# Shaping an antibody interface on a DUF370 protein

The target is a DUF370 domain-containing protein, or possibly one domain of it, from a Bacillota bacterium. Its site combines a helical face bearing L22, R26, M32, I35 and E39, strand residues I44, A45, E46, K53 and L64, and a loop carrying G50 and V51.

Target sequence: MFLHLGGSTIIPAEEVIMILDLKSARQSKITMELISLLEAEGMIAEASPGVHKSLTITDDKAYLSPISSVTLKNRLHFWLGSEKEG

The binder is an antibody Fv, numbered sequentially along each chain, and its residues are marked heavy or light.

Starting design: VH: EVQLVESGGGLVQPGRSLRLSCTTSGFILGYFDISWFRQAPGKGLEWVGFIRSKKRGGTAEYAAFVKGRFTISRDDSRSIAYLQMTSLKPEDTAVYYCSRLDLVFYAFLYWGQGTLVTVSS VL: DILMTQTPLSLSVTPGQPASISCKSSQSLLNSNGTNILYWYLQKPGQSPQLLIYEGSDRFSGVPERFSGSGSGTDFTLKIRRVEAEDVGVYYCMQLYQNPPTFGQGTKVEIK

Modelled complex:
């Protein structure tokens, strides 16, 4: 089960901890302090270069994606529903 | 805190060389591209070039007007990027800035104070 | 290269009056995900550039609400609702839609 984040970036869906909307995250001082620390330590990766709409947090890295958080959450909900049968 | 500090500017004669340093702190330089900009006295900002992070190949690109005379390099272990300028001309007189792109805002947020290079006889 | 054209190049404004600066690009700066990759910077006298507006219209942290950006594609506007003495300096639009990054010529704002 994989979540496609844009470009050639795919991750195991089960590793996703949360998906943030970047516009909202930029307005939160506490959230941006955490994100800035992660960025400075090289723990943020771009799914593709450029302007992004979402940040997907996993237990390993955080991923900037041009795909909206709503779209990614919908894709994740579909995959989690499919796993109920396993 | 992210910081960039330019140094190495000064008065040099035309045709000579000068190396500028961009000393960085508050982030791991090896993960980031570094850009150089300049601003002639009383004039606007222009991009000089940049050097890619090691992960992106470590290669540099330059504006057309300086290609062949300037070289951008990096020493990630020392957290320093360099702008080596050769064959300097009076029109290279400017304040030189280094800057780092912020990935979340996708914007040049982090600028040094600049270092003045004056090329004159 | 994307040409960025600012008008006017100079403004002399009475304190408390509005100011408006136009930036036009030689090609669209609108990304496929609906974002304009257009920025406004202020350079105060003796200082390095500081970001005011990103994505064409979003104010950066700490930027006063009197600053607003608008426009899309090739036509962008920065407005200052009531100019204050601290707003003096040179305003630049800039694009990161493609390399090389390019700036407008700058608009010098002065208090008269």
């Amino acid at each position: 089960m994989f979540l496609h984040l844009g470009g050639s970036t795919i991750i195991p869906a089960e590793e996703v901890i949360m998906i943030l909307d970047l516009k909202s995250a930029r307005q939160s001082k506490i959230t941006m302090e955490l994100i800035s620390l992660l960025e400075a330590e090289g723990m943020i990766a771009e799914a593709s270069p450029g302007v992004h709409k979402s940040l997907t947090i996993t237990d390993d890295k955080a991923y900037l994606s041009p795909i909206s958080s709503v779209t990614l959450k919908n894709r994740l909900h579909f995959w989690l529903g499919s796993e109920k049968e396993g | 805190e992210v910081q960039l500090v330019e140094s190495g500017g000064g008065l040099v004669q035309p045709g000579r060389s000068l190396r500028l340093s961009c000393t960085t702190s508050g982030f791991i330089l090896g993960y980031f591209d570094i850009s150089w900009f300049r601003q002639a006295p009383g004039k606007g900002l222009e991009w000089v070039g940049f050097i890619r992070s090691k992960k992106r190949g470590g290669t540099a690109e330059y504006a057309a007007f300086v290609k062949g005379r300037f070289t951008i390099s990096r020493d990630d272990s020392r957290s320093i990027a360099y702008l080596q300028m050769t064959s300097l001309k009076p029109e290279d007189t400017a304040v030189y800035y280094c800057s780092r792109l912020d990935l979340v805002f996708y914007a040049f947020l982090y600028w040094g104070q600049g270092t003045l290079v004056t090329v004159s006889s | 290269d994307i040409l960025m054209t600012q008008t006017p190049l100079s403004l002399s404004v009475t304190p408390g009056q509005p100011a408006s600066i136009s930036c036009k690009s030689s090609q669209s700066l609108l990304n496929s995900n609906g974002t304009n990759i257009l920025y406004w910077y202020l350079q105060k006298p003796g200082q390095s550039p500081q970001l005011l507006i990103y994505e064409g219209s979003d104010r950066f942290s700490g930027v006063p609400e009197r600053f607003s950006g608008s426009g899309s594609g090739t036509d962008f506007t920065l407005k200052i609702r009531r100019v204050e003495a601290e707003d003096v300096g040179v305003y630049y639009c800039m694009q990161l839609y493609q390399n090389p990054p390019t700036f407008g010529q700058g608009t010098k704002v002065e208090i008269k």

At the outset, heavy CDR-H3 spans the site, heavy CDR-H1 lies against target residues E39 to G42, and the light chain meets target R26, V51 and K53. All structures and outcomes here are computed, and none is measured. Each round edits the running best, which is replaced only by a variant predicted to be better.

## CDR-H1 and the rim of the site

What is the net effect on predicted binding of heavy Y31V, in CDR-H1? Essentially none, so the starting design stays. The tyrosine rests on target E41 and G42, whereas valine finds no steady partner. Heavy F27 and I28 let go of target A40, and heavy L103 trades a backbone hydrogen bond to target E39 for contact with target L64. The tyrosine appears dispensable.

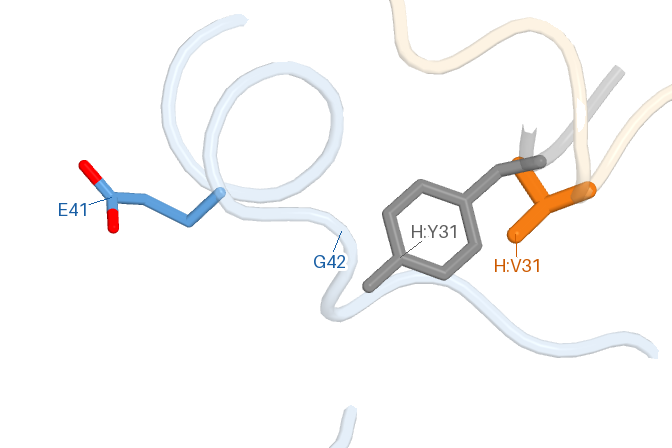
Heavy Y31V near target E41 and G42, with the old side chain gray, the new one orange and target residues blue. The close-ups each come from a single predicted structure, whose polar contacts are dashed; the text counts only contacts that most of the models share.

Is heavy Y106D with light Y54H an improvement on the running best? No, it is a large step backward in predicted binding. Heavy Y106 in CDR-H3 covers target G50 and V51, while light Y54, a framework residue, lies against target R26. The variant cannot be placed reliably on the target, so its contacts are unknown. Losing two broad rings is a plausible cause, but their effects cannot be separated.

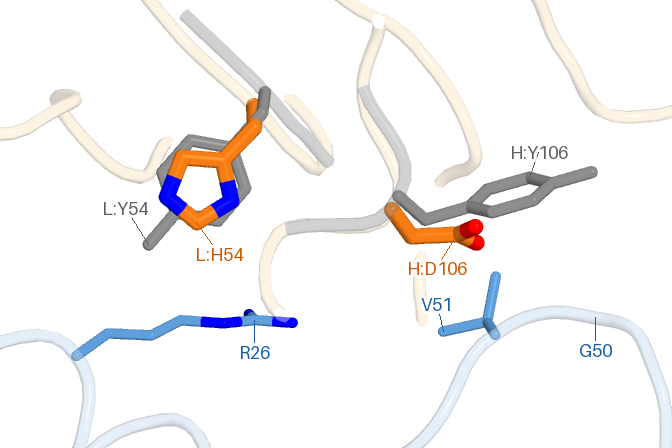
Heavy Y106D and light Y54H with target R26, G50 and V51.

Which is predicted to bind more strongly, heavy Y31I or the running best? The variant, which becomes the running best. Isoleucine only grazes target E39, G42 and I44, in place of the tyrosine's packing on target E41 and G42. Heavy L103 gains target L64, while heavy F27 and I28 lose their grip around target A40. Valine causes similar shifts, so the contacts do not explain isoleucine's advantage.

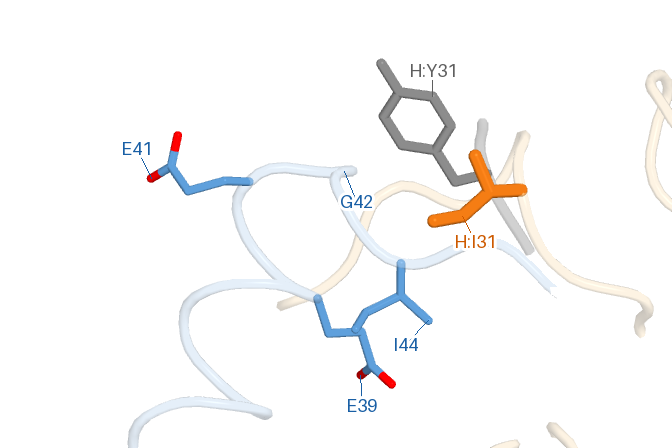
Heavy Y31I beside target E39, E41, G42 and I44.

## CDR-H3 and its neighboring loops

Is predicted binding preserved, improved or reduced by heavy L103I with light N33A and T35H? It is sharply reduced. In CDR-H3, isoleucine keeps leucine's contacts with target E46 and L64 and adds a backbone hydrogen bond to target H52. In CDR-L1, alanine gives up the asparagine's packing and backbone hydrogen bond with target K53, and histidine loses the threonine's contact with target V51. The loosened light loop may be responsible, though no edit is tested alone.

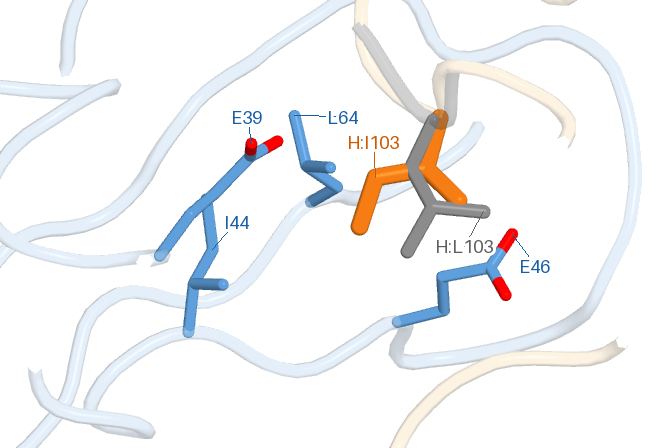
Heavy L103I with target E39, I44, E46 and L64.

What is the net effect of heavy F32Y together with heavy L103W? A gain in predicted binding, and both edits carry forward. In CDR-H1, phenylalanine simply leans on target E39, but tyrosine's hydroxyl can hydrogen-bond to it. Tryptophan retains target E46 and L64 and spreads onto target I44 and A45, while neighboring heavy V104 picks up target I35. A polar partner for the acid and a wider ring over the strands could both contribute.

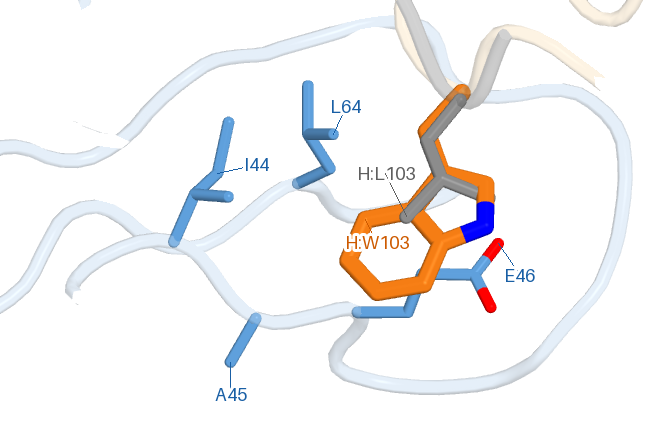
Heavy L103W against target I44, A45, E46 and L64.

Does heavy I28V improve on the running best? No, its predicted binding is on par, and isoleucine stays. This CDR-H1 residue now just brushes target E39 through G42, and the shorter valine settles against target G42. Trimming one carbon at this edge seems to matter little.

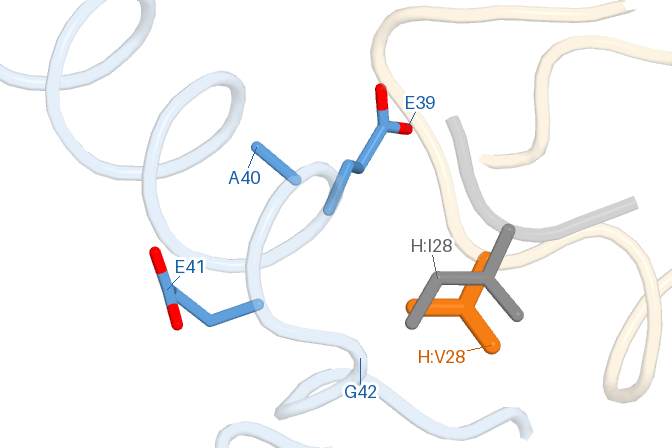
Heavy I28V alongside target E39, A40, E41 and G42.

Rank heavy W103N plus V104W against the running best: which should bind more strongly? The running best is predicted to win by a wide margin. Asparagine keeps only target E46 of the tryptophan's strand contacts. The new tryptophan at heavy 104 retains valine's backbone hydrogen bond to target R26 and its contacts with target L22, I35 and L64, but exchanges packing on target R26 and M32 for target I44 and L55. Moving the large ring along by one residue apparently cannot replace the original fit.

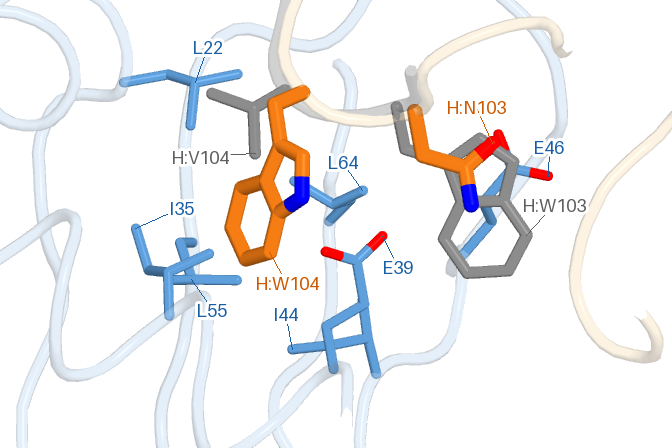
Heavy W103N and V104W among target L22, I35, E39, I44, E46, L55 and L64.

## The charged contacts

Does light Y54E preserve, improve or reduce predicted binding? It reduces it greatly. Glutamate replaces the tyrosine's packing on target R26 with a salt bridge, and light E55 gains another with target K23. Meanwhile, heavy W103 loses target A45 and heavy V104 loses target I35. Opposite charges look attractive, but exposed salt bridges compete with water, and a ring against this arginine probably supports the interface better.

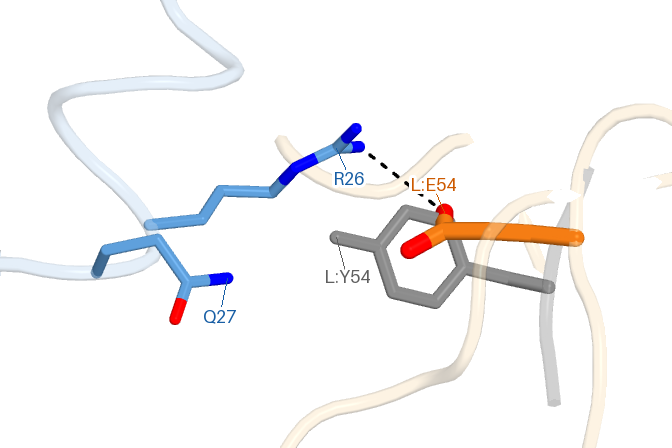
Light Y54E near target R26 and Q27.

What does heavy R100H, in CDR-H3, do to binding overall? The prediction is a net loss. Arginine forms a salt bridge with target E39, while the shorter, mostly neutral histidine makes no lasting contact. Heavy V104 also loses target I35. Heavy D102 is no longer close to the like charge of target E39, but any relief seems too small to offset the missing bridge.

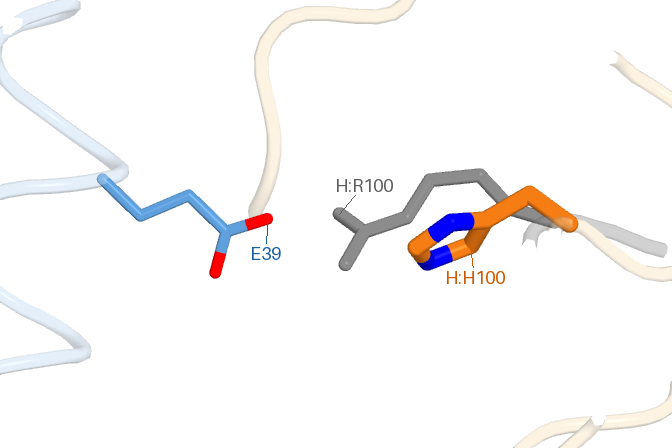
Heavy R100H and target E39.

## The edges and center of the footprint

Is heavy I31D and F108L with light N33Q an improvement? Yes, predicted binding improves, and the running best takes on all three edits. Aspartate, like isoleucine, only skims target G42. Heavy 108 in CDR-H3 has no steady target contact before or after. Glutamine drops the asparagine's packing and backbone hydrogen bond with target K53, and lightly touches target K53 and P66. These contacts do not account for the gain, though they suggest that the hydrogen bond is expendable.

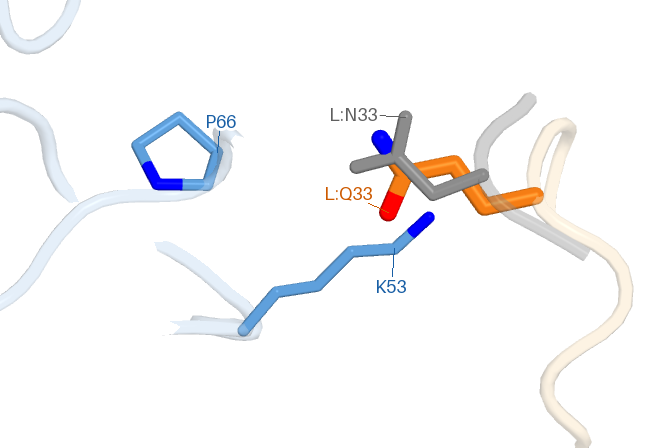
Light N33Q beside target K53 and P66.

Which ranks higher for predicted binding, heavy D31Y, Y32F and W103P together or the running best? The running best, by far. Tyrosine at heavy 31 sits more firmly on target G42, but phenylalanine cannot hydrogen-bond to target E39. Proline keeps contact with target E46 and L64 while losing target I44 and A45, along with the hydrogen bond that tryptophan makes to target E46 in the running best. Proline also restricts the backbone, which may add to the cost.

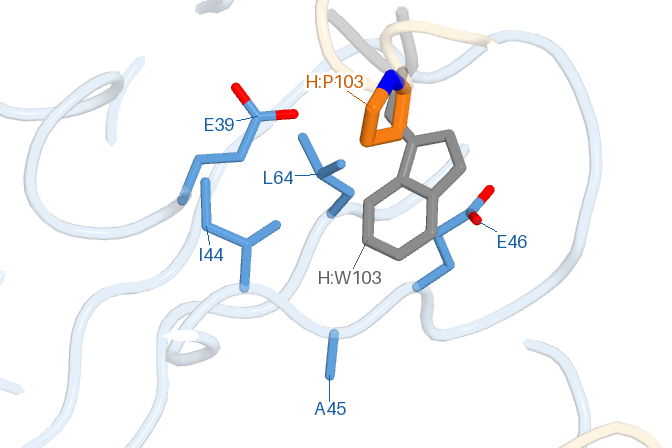
Heavy W103P with target E39, I44, A45, E46 and L64.

Is binding preserved, improved or reduced after heavy Y32F with W103I? The models say reduced. Phenylalanine still rests on target E39, and isoleucine on target E46 and L64, but both hydrogen bonds to the glutamates disappear, as does contact with target I44 and A45. Light Q33 gains a hydrogen bond to the backbone of target P66, which evidently falls short of compensating.

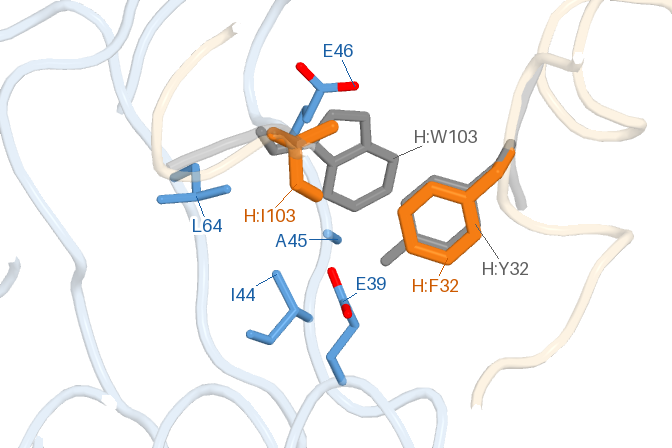
Heavy Y32F and W103I with target E39, I44, A45, E46 and L64.

What is the net result of heavy G26A and R56E with light E55P? No clear change in predicted binding, so none is kept. Heavy 26 stays at the fringe of target E39 and A40, and heavy 56 in CDR-H2 loses a glancing contact with target P49. In CDR-L2, proline removes the salt bridge to target R26, while heavy V104 gains packing on that arginine. The bridge appears optional, at least in this combination.

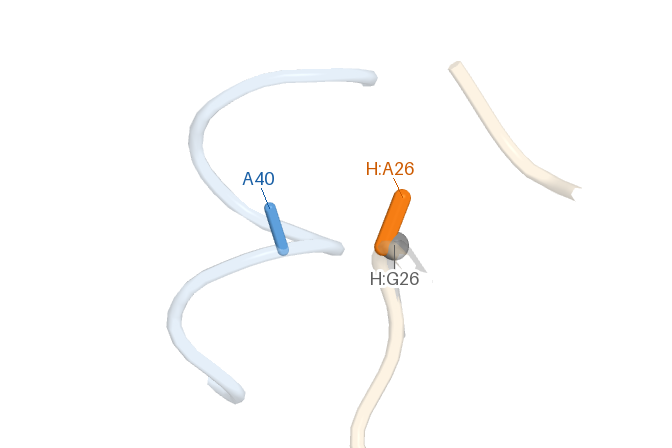
Heavy G26A near target A40.

Does heavy G30S with light Y97F make a better binder? No, the prediction is about level, and the running best stands. These positions, in CDR-H1 and CDR-L3, have no steady contact with the target in either form, which probably explains their tolerance of modest changes.

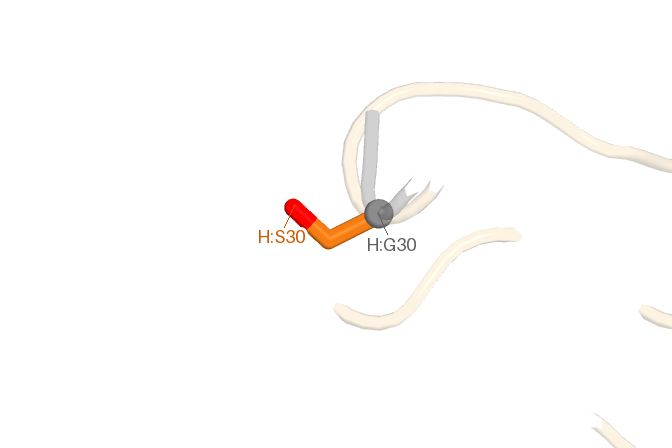
Heavy G30S, with no target residue close enough to be drawn.

## The aromatic side chains

Between heavy Y32S and the running best, which is expected to bind more strongly? The running best, and by a lot. Serine keeps a hydroxyl but loses both the hydrogen bond and the packing with target E39. Heavy W103 also loses target I44, and heavy V104 loses target L22 and I35, despite new polar contacts from the light chain. The tyrosine ring probably both delivers its hydroxyl to the acid and helps seat CDR-H3.

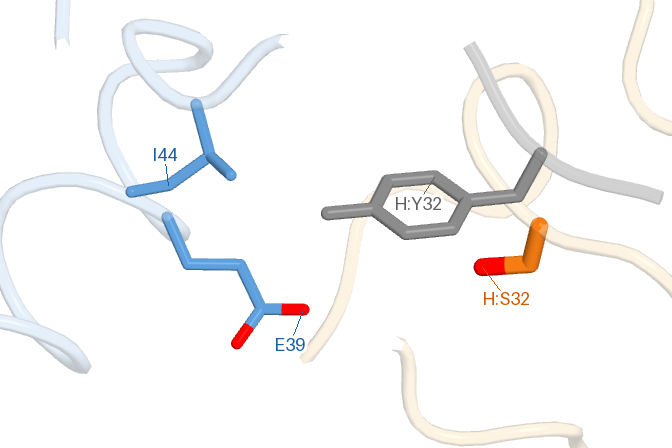
Heavy Y32S with target E39 and I44.

Do heavy Y32R, F105W and Y106I together preserve, improve or reduce binding? Predicted binding falls steeply. Arginine replaces tyrosine's contacts with a salt bridge to target E39, and tryptophan lies on target R26 and M32 just as phenylalanine does. Isoleucine gives up the tyrosine's packing on target G50 and V51, only brushing target R26, G50 and H52. Uncovering that loop may be costly, but any of the edits could contribute.

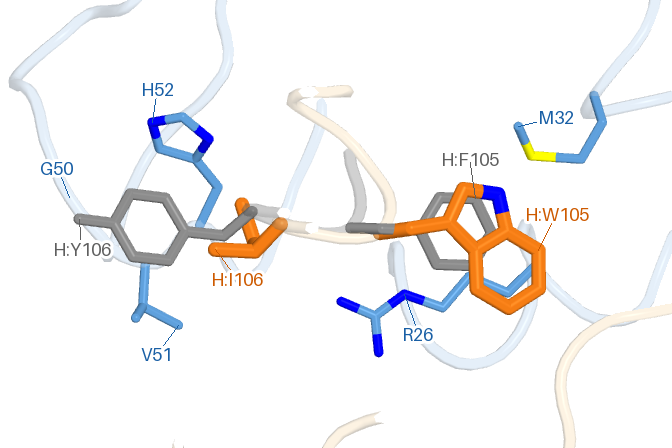
Heavy F105W and Y106I near target R26, M32, G50, V51 and H52.

What is the net effect of heavy W103Y? A loss in predicted binding. Tyrosine keeps contact with target E46 and L64, but loses target I44 and A45 and the hydrogen bond to target E46. Heavy V104 also parts from target L64. Because this edit stands alone, it suggests that tryptophan's breadth and ring NH offer more than aromatic character alone.

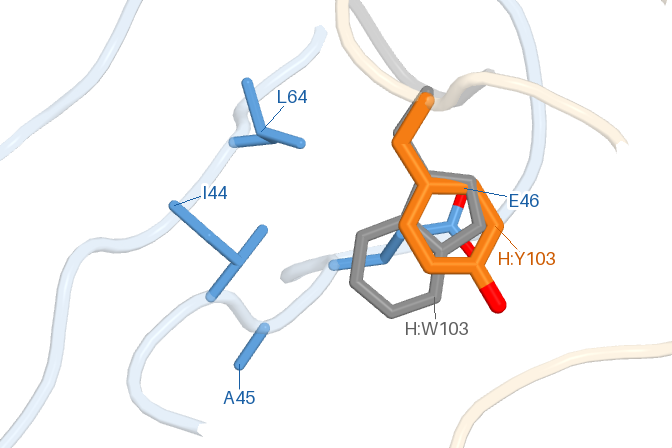
Heavy W103Y against target I44, A45, E46 and L64.

## The interface as a whole

The best design overall differs from the start by heavy Y31D, F32Y, L103W and F108L, plus light N33Q. Its interface is modelled with confidence, and its predicted binding is far better than the starting design's.

Final design: VH: EVQLVESGGGLVQPGRSLRLSCTTSGFILGDYDISWFRQAPGKGLEWVGFIRSKKRGGTAEYAAFVKGRFTISRDDSRSIAYLQMTSLKPEDTAVYYCSRLDWVFYALLYWGQGTLVTVSS VL: DILMTQTPLSLSVTPGQPASISCKSSQSLLNSQGTNILYWYLQKPGQSPQLLIYEGSDRFSGVPERFSGSGSGTDFTLKIRRVEAEDVGVYYCMQLYQNPPTFGQGTKVEIK

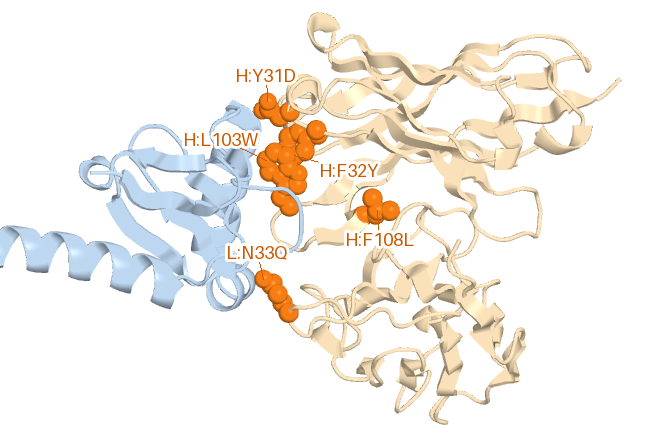
The final complex, with the target pale blue, the binder pale orange and side chains that differ from the start as orange spheres.

The predictions favor tryptophan at heavy 103, covering target I44, A45, E46 and L64. At target E39 they favor tyrosine at heavy 32 for packing and a hydrogen bond, and arginine at heavy 100 for a salt bridge. Light 54 does best with its tyrosine against target R26. Single edits support each of these choices.

Evidence from combined edits, which is less certain, favors keeping a compact valine at heavy 104 among target L22, M32, I35 and L64, phenylalanine at heavy 105 on target R26 and M32, and tyrosine at heavy 106 over target G50 and V51. Heavy 26, 28, 30 and 31 appear more forgiving.

The predictions argue against shrinking the contacting rings, removing the positive charge at heavy 100, or trading aromatic packing for a salt bridge merely because an opposite charge is nearby.